User: The target is large ribosomal subunit protein bL12 from Candidatus Tremblaya phenacola: MQTKDELLKQIESMSVTELNELIEALAKRFNISSSLTNLKANVNTKGQKANDNLDSKEFKVVLTDVGNNKIAVIKIIREVSGLGLKESKDIVENVPKLIKKNLNKMQAEEVKAKIETVGAKANVE
The starting binder is this nanobody, numbered sequentially: QVQLQESGGGLVQAGGSLRLSCAGSGRFSSLNYAAWFRQAPGKEREFVSSISSDGGSTVYRDSVKGRFTIARDNAANAVYLQMNSLKPEDTAVYYCAAGNNWVSYDYWGQGTQVTVSS

Backbone model:
Amino acid sequence: MQTKDELLKQIESMSVTELNELIEALAKRFNISSSLTNLKANVNTKGQKANDNLDSKEFKVVLTDVGNNKIAVIKIIREVSGLGLKESKDIVENVPKLIKKNLNKMQAEEVKAKIETVGAKANVE
Amino acid sequence: QVQLQESGGGLVQAGGSLRLSCAGSGRFSSLNYAAWFRQAPGKEREFVSSISSDGGSTVYRDSVKGRFTIARDNAANAVYLQMNSLKPEDTAVYYCAAGNNWVSYDYWGQGTQVTVSS
């Protein structure tokens, strides 16, 4: 998947029937059929404004203080960002440093909370 | 395939306590992460707490630290959220979620209403 904008434009041009077929194919490929059905129903019936926040991926998390447990912070950065060991070590040695961007608020809050469980500090921007 | 069902919500006075339960079906206990989220009417859904499959890694949003406790019982295929010292701002629908990828939750419950009155 090279660009998100191209995928989003293709999805926006699809009919409801075509979109449903894509959703079913993705669910089969990722084994998420029951969860996808629930999310689809919530979007269609309850008018949940929270699902709009999943589309508003404008938050980022910056590591501001590594604290006393550098190794644990490196592991969290690798889990959250998918970066290799070298890149994750570079981040913890050069604070303040961006860990992850393009998060919705819910995801950014979880990342910040996880970082802070090991004594580090992060800021959601 | 995993299905999640929340229970334990209800009406409680400010300062009171509730314990939410999330019952999982299937291979719920093999999922790497479980979490609680909440959404008040007209507000965005927000992270509350998460727990790893072995129970050794627990995470809380700042506003609930010291008041809420997440626990996981893999033998019972369940995750719990003990909510103490409840405040009116804790009023929301609480959702249980689970998944194998960090911060990416594939399975969600239908939610249980928690209402905290003054």
How does it sit?

Advisor: All structures and binding changes here are computed, not measured. The binder lies along the target helix spanning K105 to T117. Framework residues F37, R45 and W108 pack on target M106, and F47 on target E109, E110 and A113. Binder E44 and R61 form salt bridges with target K105 and E109, respectively, while CDR3 contributes W102 and Y105.

User: Binder S50 in CDR2 grazes target E110, and W102 packs on target V80, E110, V111 and K114. Does S50->F with W102->S enhance binding?

Advisor: No, it reduces predicted binding, and the mutant has no reliable pose. Lost tryptophan packing or crowding by phenylalanine could be responsible.

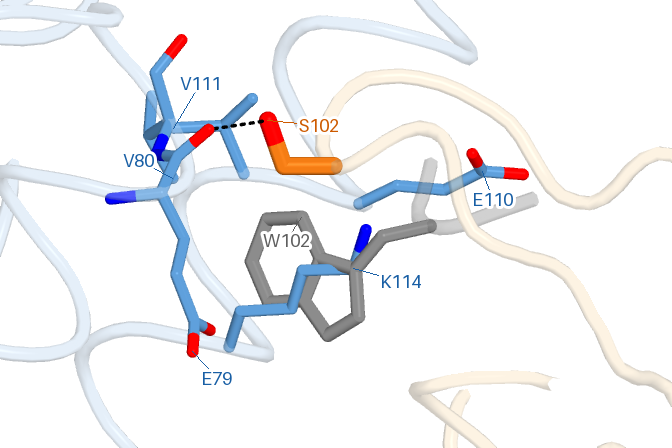
W102->S near target E79, V80, E110, V111 and K114, with old side chains gray, new ones orange and target residues blue. These views use one predicted model apiece and draw its polar contacts as dashes; the discussion ignores those that don't recur across predictions.

User: Binder Y33 in CDR1 and D106 in CDR3 make no steady target contact. Does binding get worse or better with Y33->L and D106->T?

Advisor: Worse, the prediction says, with no dependable placement. The contacts don't explain it.

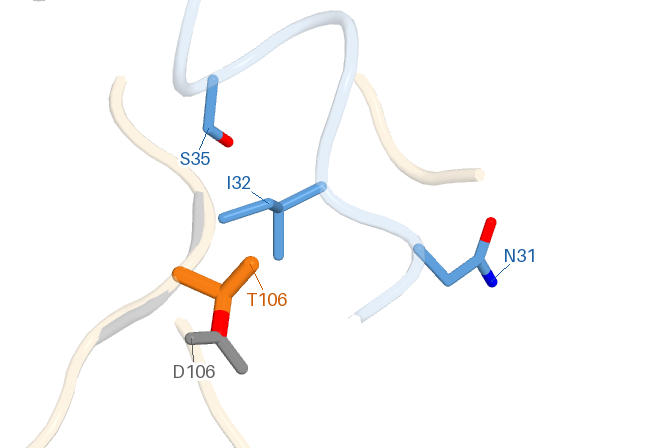
D106->T laid onto the earlier pose, near target N31, I32 and S35.

User: If W102->A alone were made, removing the binder's ring from that patch around target V80, would binding suffer?

Advisor: Yes, predicted binding would suffer, and the pose becomes uncertain. In this version of the loop, the ring probably supplies nonpolar contact that nothing else replaces.

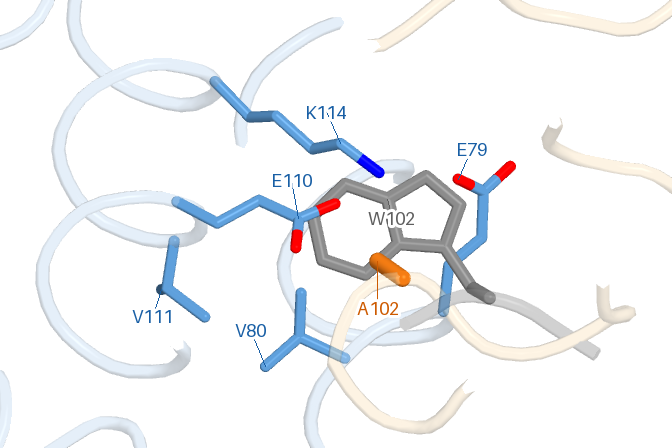
W102->A near target V80, E110, V111 and K114.

User: Binder S104 in CDR3 has no steady partner. Explain briefly how S104->N changes binding.

Advisor: It boosts predicted binding, making this mutant the incumbent. N104 only brushes target Q107, but the pose shifts: binder W102 gains a hydrogen bond to target E79, and binder V103 packs on Q107. The benefit may come mostly from that repositioning.

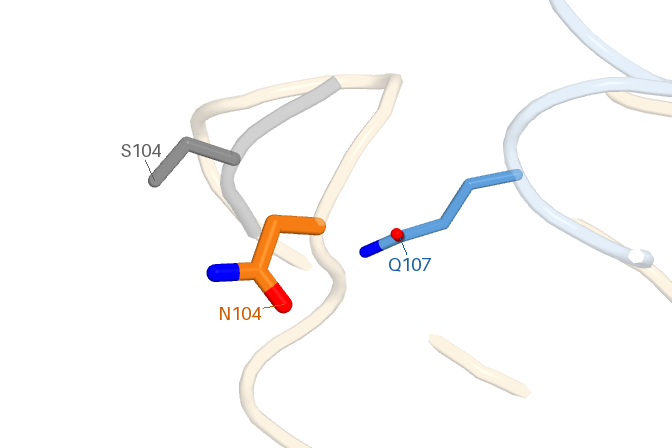
S104->N beside target Q107.

User: Alongside W102 and its contacts, binder V103 packs on target Q107 and hydrogen-bonds to it through the backbone. Do W102->I and V103->N together tighten or loosen the complex?

Advisor: They loosen the modelled complex greatly, leaving no trustworthy pose. Isoleucine cannot donate the ring's hydrogen bond, and asparagine makes a nonpolar position polar. Either could matter.

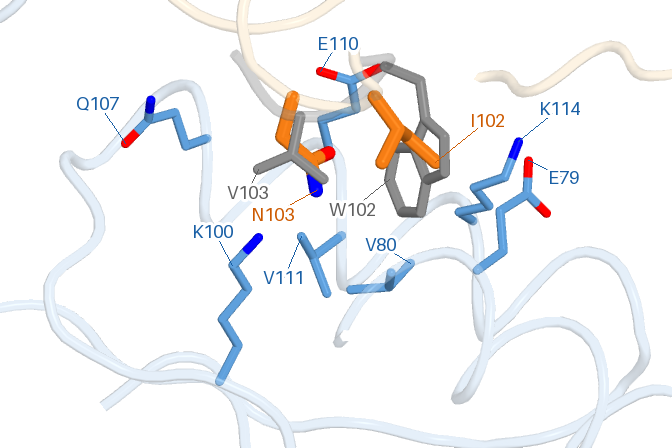
W102->I and V103->N near target E79, V80, Q107 and V111.

User: Binder S52 and D54 in CDR2 have no steady target contacts. Quick sanity check on S52->R with D54->E: gain, loss, or wash?

Advisor: A large predicted loss. No clear pose emerges, so the contacts offer no explanation.

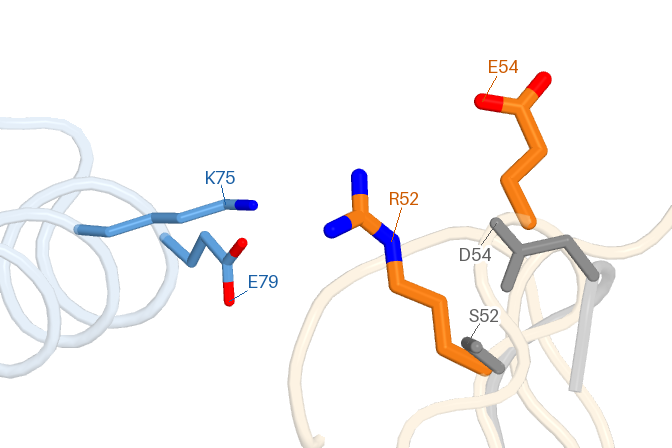
S52->R and D54->E laid onto the earlier pose, near target K75 and E79.

User: Binder Y105 packs on target E110 and hydrogen-bonds to it. Does Y105->N enhance binding?

Advisor: No, predicted binding falls sharply, and the binder has no settled position. Asparagine can form hydrogen bonds, but probably lacks the reach and broad packing face of tyrosine.

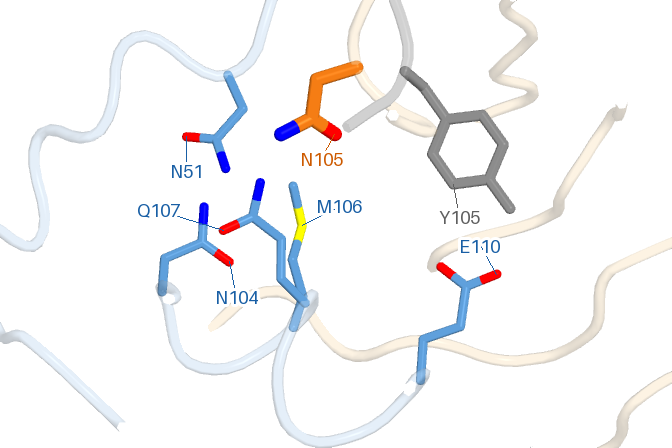
Y105->N laid onto the earlier pose, near target M106, Q107 and E110.

User: Binder S57 in CDR2 just brushes target K114. Is binding worse or better with S57->Y?

Advisor: Most likely worse, by the prediction. The pose is unreliable, so it is only a guess that the ring crowds this edge.

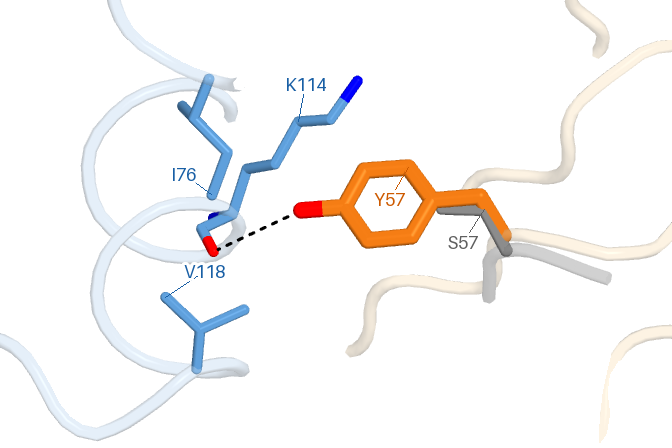
S57->Y near target I76, K114 and V118.

User: The binder's V103 still rests on target Q107. Would binding suffer with V103->W?

Advisor: No, it is predicted to hold about steady, so the incumbent stays. Tryptophan keeps the backbone hydrogen bond but packs on target V80 and target L103 instead of Q107, apparently an even trade.

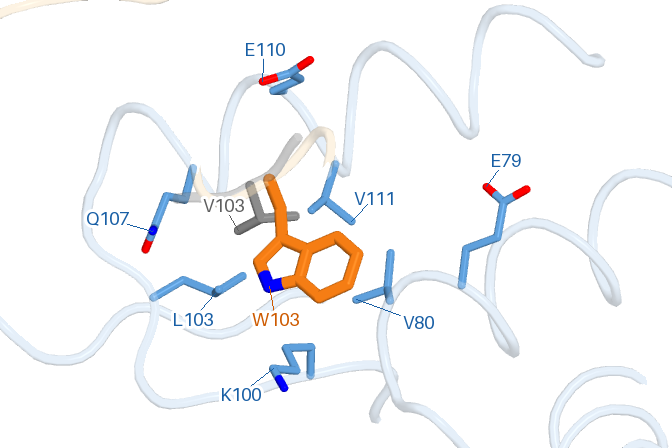
V103->W near target V80, L103 and Q107.

User: At that same contact with target Q107, how does V103->L change binding?

Advisor: It boosts computed binding and gives a new incumbent. Leucine keeps both the packing and the backbone bond with Q107, and also reaches target V80. It seems long enough to add a nonpolar contact without giving up the old one.

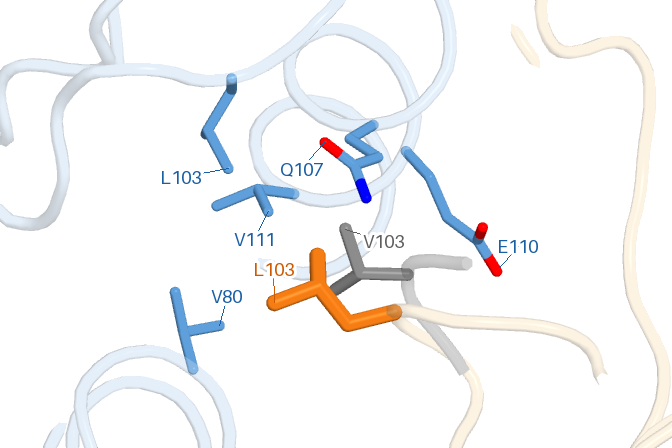
V103->L near target V80, Q107 and V111.

User: Binder G99 in CDR3 has no steady partner. W102 now packs on target I76, E79, V80, E110, V111 and K114, and hydrogen-bonds to E79. Do G99->A and W102->A together tighten or loosen the complex?

Advisor: They tighten the modelled complex, and both are carried forward. A99 makes no steady contact and A102 packs only on E79, but the pose shifts. Binder Y33 now packs on E79 and hydrogen-bonds to it, while binder L103 reaches target K100.

Removing the ring may let the binder reseat, and alanine at 99 may stiffen the loop. Neither earns the credit alone: W102->A by itself hurt the starting design, which also lacked N104 and L103.

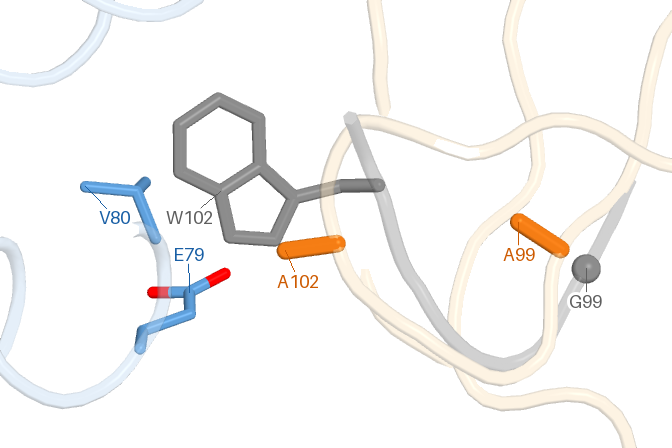
W102->A and G99->A near target E79 and V80, with the old binder laid onto the new pose.

User: Binder S50 now hydrogen-bonds to target E110. Is S50->N a gain, loss, or wash?

Advisor: A heavy predicted loss, with no credible pose. Serine's small hydroxyl probably fits a space too tight for the amide. The earlier phenylalanine mutant is consistent with that, though it carried a second mutation.

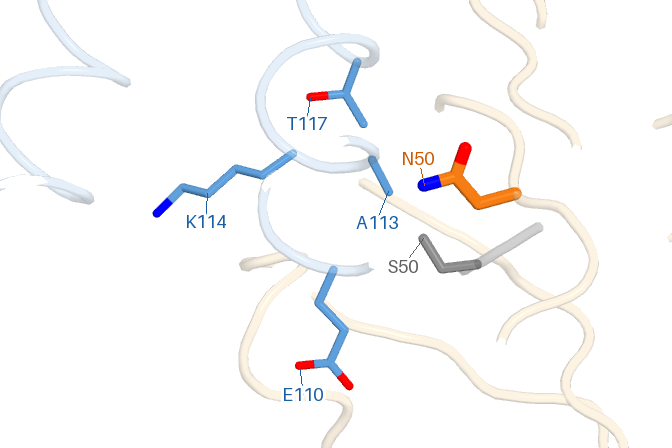
S50->N near target E110, A113, K114 and T117.

User: Neither S53 nor S57 in the binder's CDR2 has a steady contact at this point. Does S53->L with S57->A enhance binding?

Advisor: Yes, it enhances predicted binding, and this becomes the incumbent. The pose shifts, yet neither new residue steadily touches the target. The contacts don't explain the gain or show which mutation matters.

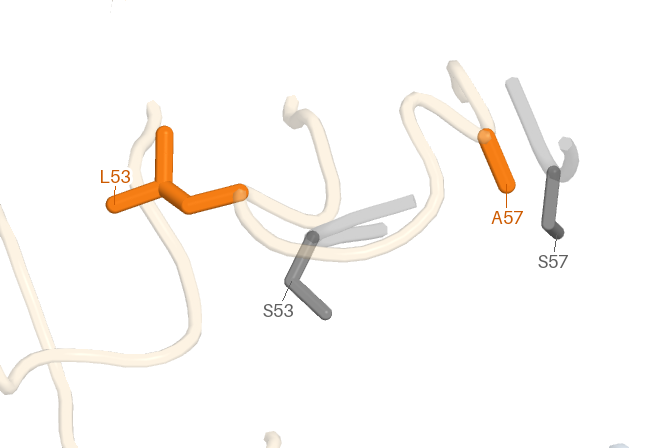
S53->L and S57->A, with no target residue close enough to draw.

User: Binder A99 has no steady partner, and A102 packs on target E79. Does binding get worse or better on reverting with A99->G and A102->W?

Advisor: Worse, according to the model. W102 regains its hydrogen bond to E79 and its packing on target V80, E110, V111 and K114. But as the pose shifts, binder Y33 loses E79, and binder L103 swaps packing on target K100 for Q107. This suggests two competing arrangements, with the alanine pair allowing the preferred one.

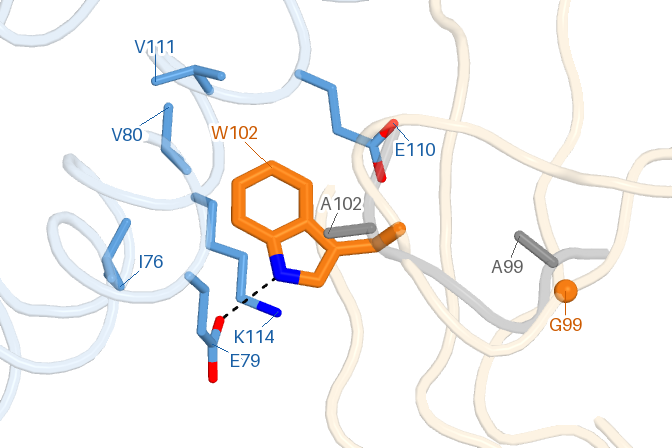
A102->W and A99->G near target E79, V80, V111 and K114.

User: Binder S52 still has no steady contact. Would binding suffer with S52->R alone?

Advisor: Yes, predicted binding would suffer badly. Arginine forms a salt bridge with target E79, but the pose moves. Accommodating the long side chain may cost more than the charge pair returns.

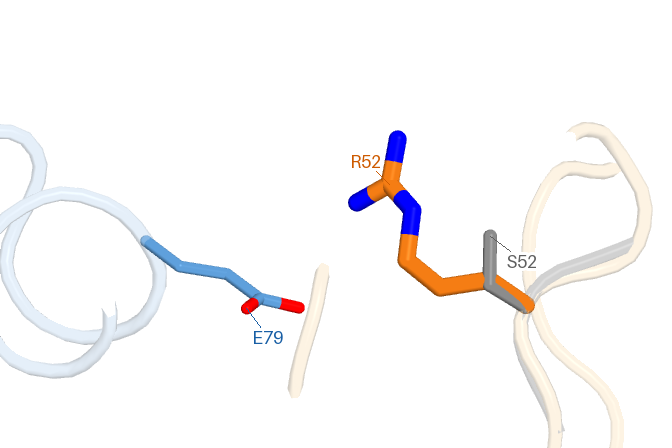
S52->R beside target E79, with the old binder laid onto the new pose.

User: Binder D106 likewise lacks a steady partner. How does S52->R combined with D106->N change binding?

Advisor: It leaves predicted binding about level with the incumbent, which stays. The pose shifts and R52 again pairs with target E79, while N106 makes no steady contact. D106->N therefore appears to offset the arginine's penalty, for reasons the contacts don't reveal.

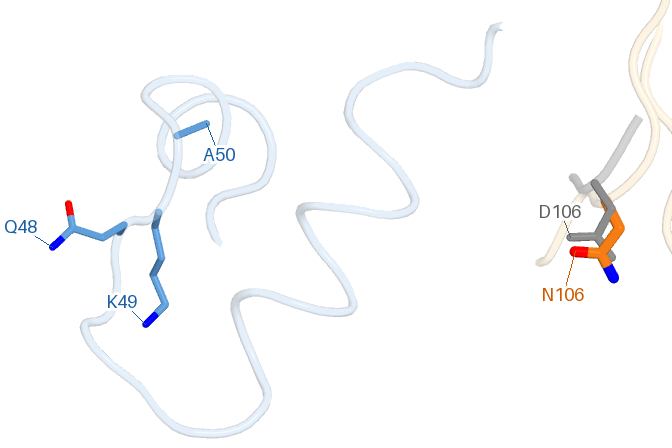
D106->N near target Q48, K49 and A50.

User: Binder N101 in CDR3 also makes no steady contact. Does N101->E with D106->N tighten or loosen the complex?

Advisor: Neither; modelled binding is essentially unchanged, and the incumbent stays. The pose shifts, but neither residue finds a partner. Moving a negative charge between these loop positions seems to matter little.

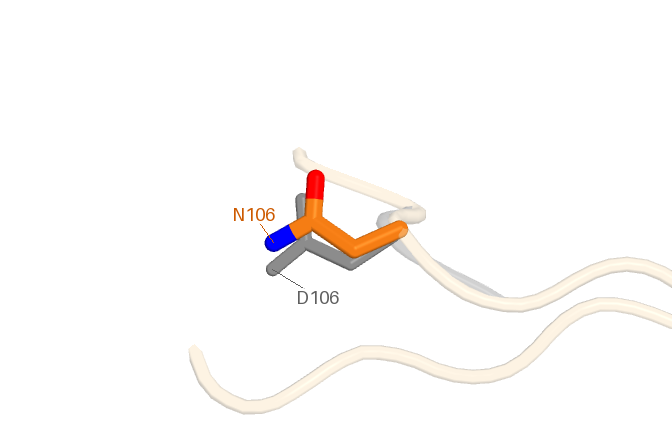
D106->N, with the old binder laid onto the new pose and no target residue close enough to draw.

User: Which design is best overall?

Advisor: The one carrying S53->L, S57->A, G99->A, W102->A, V103->L and S104->N. Its interface is confidently modelled, and it is predicted to bind far better than the start.
Its sequence is: QVQLQESGGGLVQAGGSLRLSCAGSGRFSSLNYAAWFRQAPGKEREFVSSISLDGGATVYRDSVKGRFTIARDNAANAVYLQMNSLKPEDTAVYYCAAANNALNYDYWGQGTQVTVSS

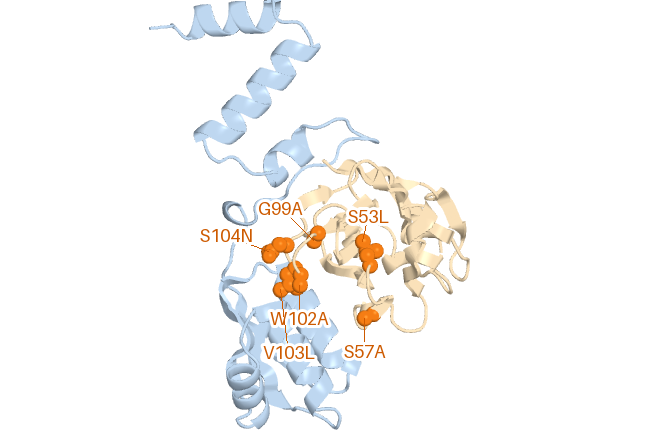
The whole final complex, with the target pale blue, the binder pale orange and side chains that differ from the start as orange spheres.

User: What does this target want from a binder?

Advisor: The predictions favor hydroxyl groups at its glutamates: binder S50 and Y105 bond to target E110, and binder Y33 to target E79. They favor leucine at binder 103, which ends up packing on target V80, K100, E110 and V111. Its backbone and binder N104 both hydrogen-bond to target Q107. With that loop, paired alanines at binder 99 and 102 are preferred over glycine and tryptophan.

The framework provides packing on target M106 and salt bridges to target K105 and E109, though no mutant tests these. Also untested is relieving the like charges of binder E46 near target E109 and binder D62 near target E116.

The predictions argue against enlarging binder S50, shortening Y105, placing tyrosine at 57, or adding arginine at 52 on its own. They favor a well-seated binder over any single attractive contact, so a residue's value depends on the loop around it.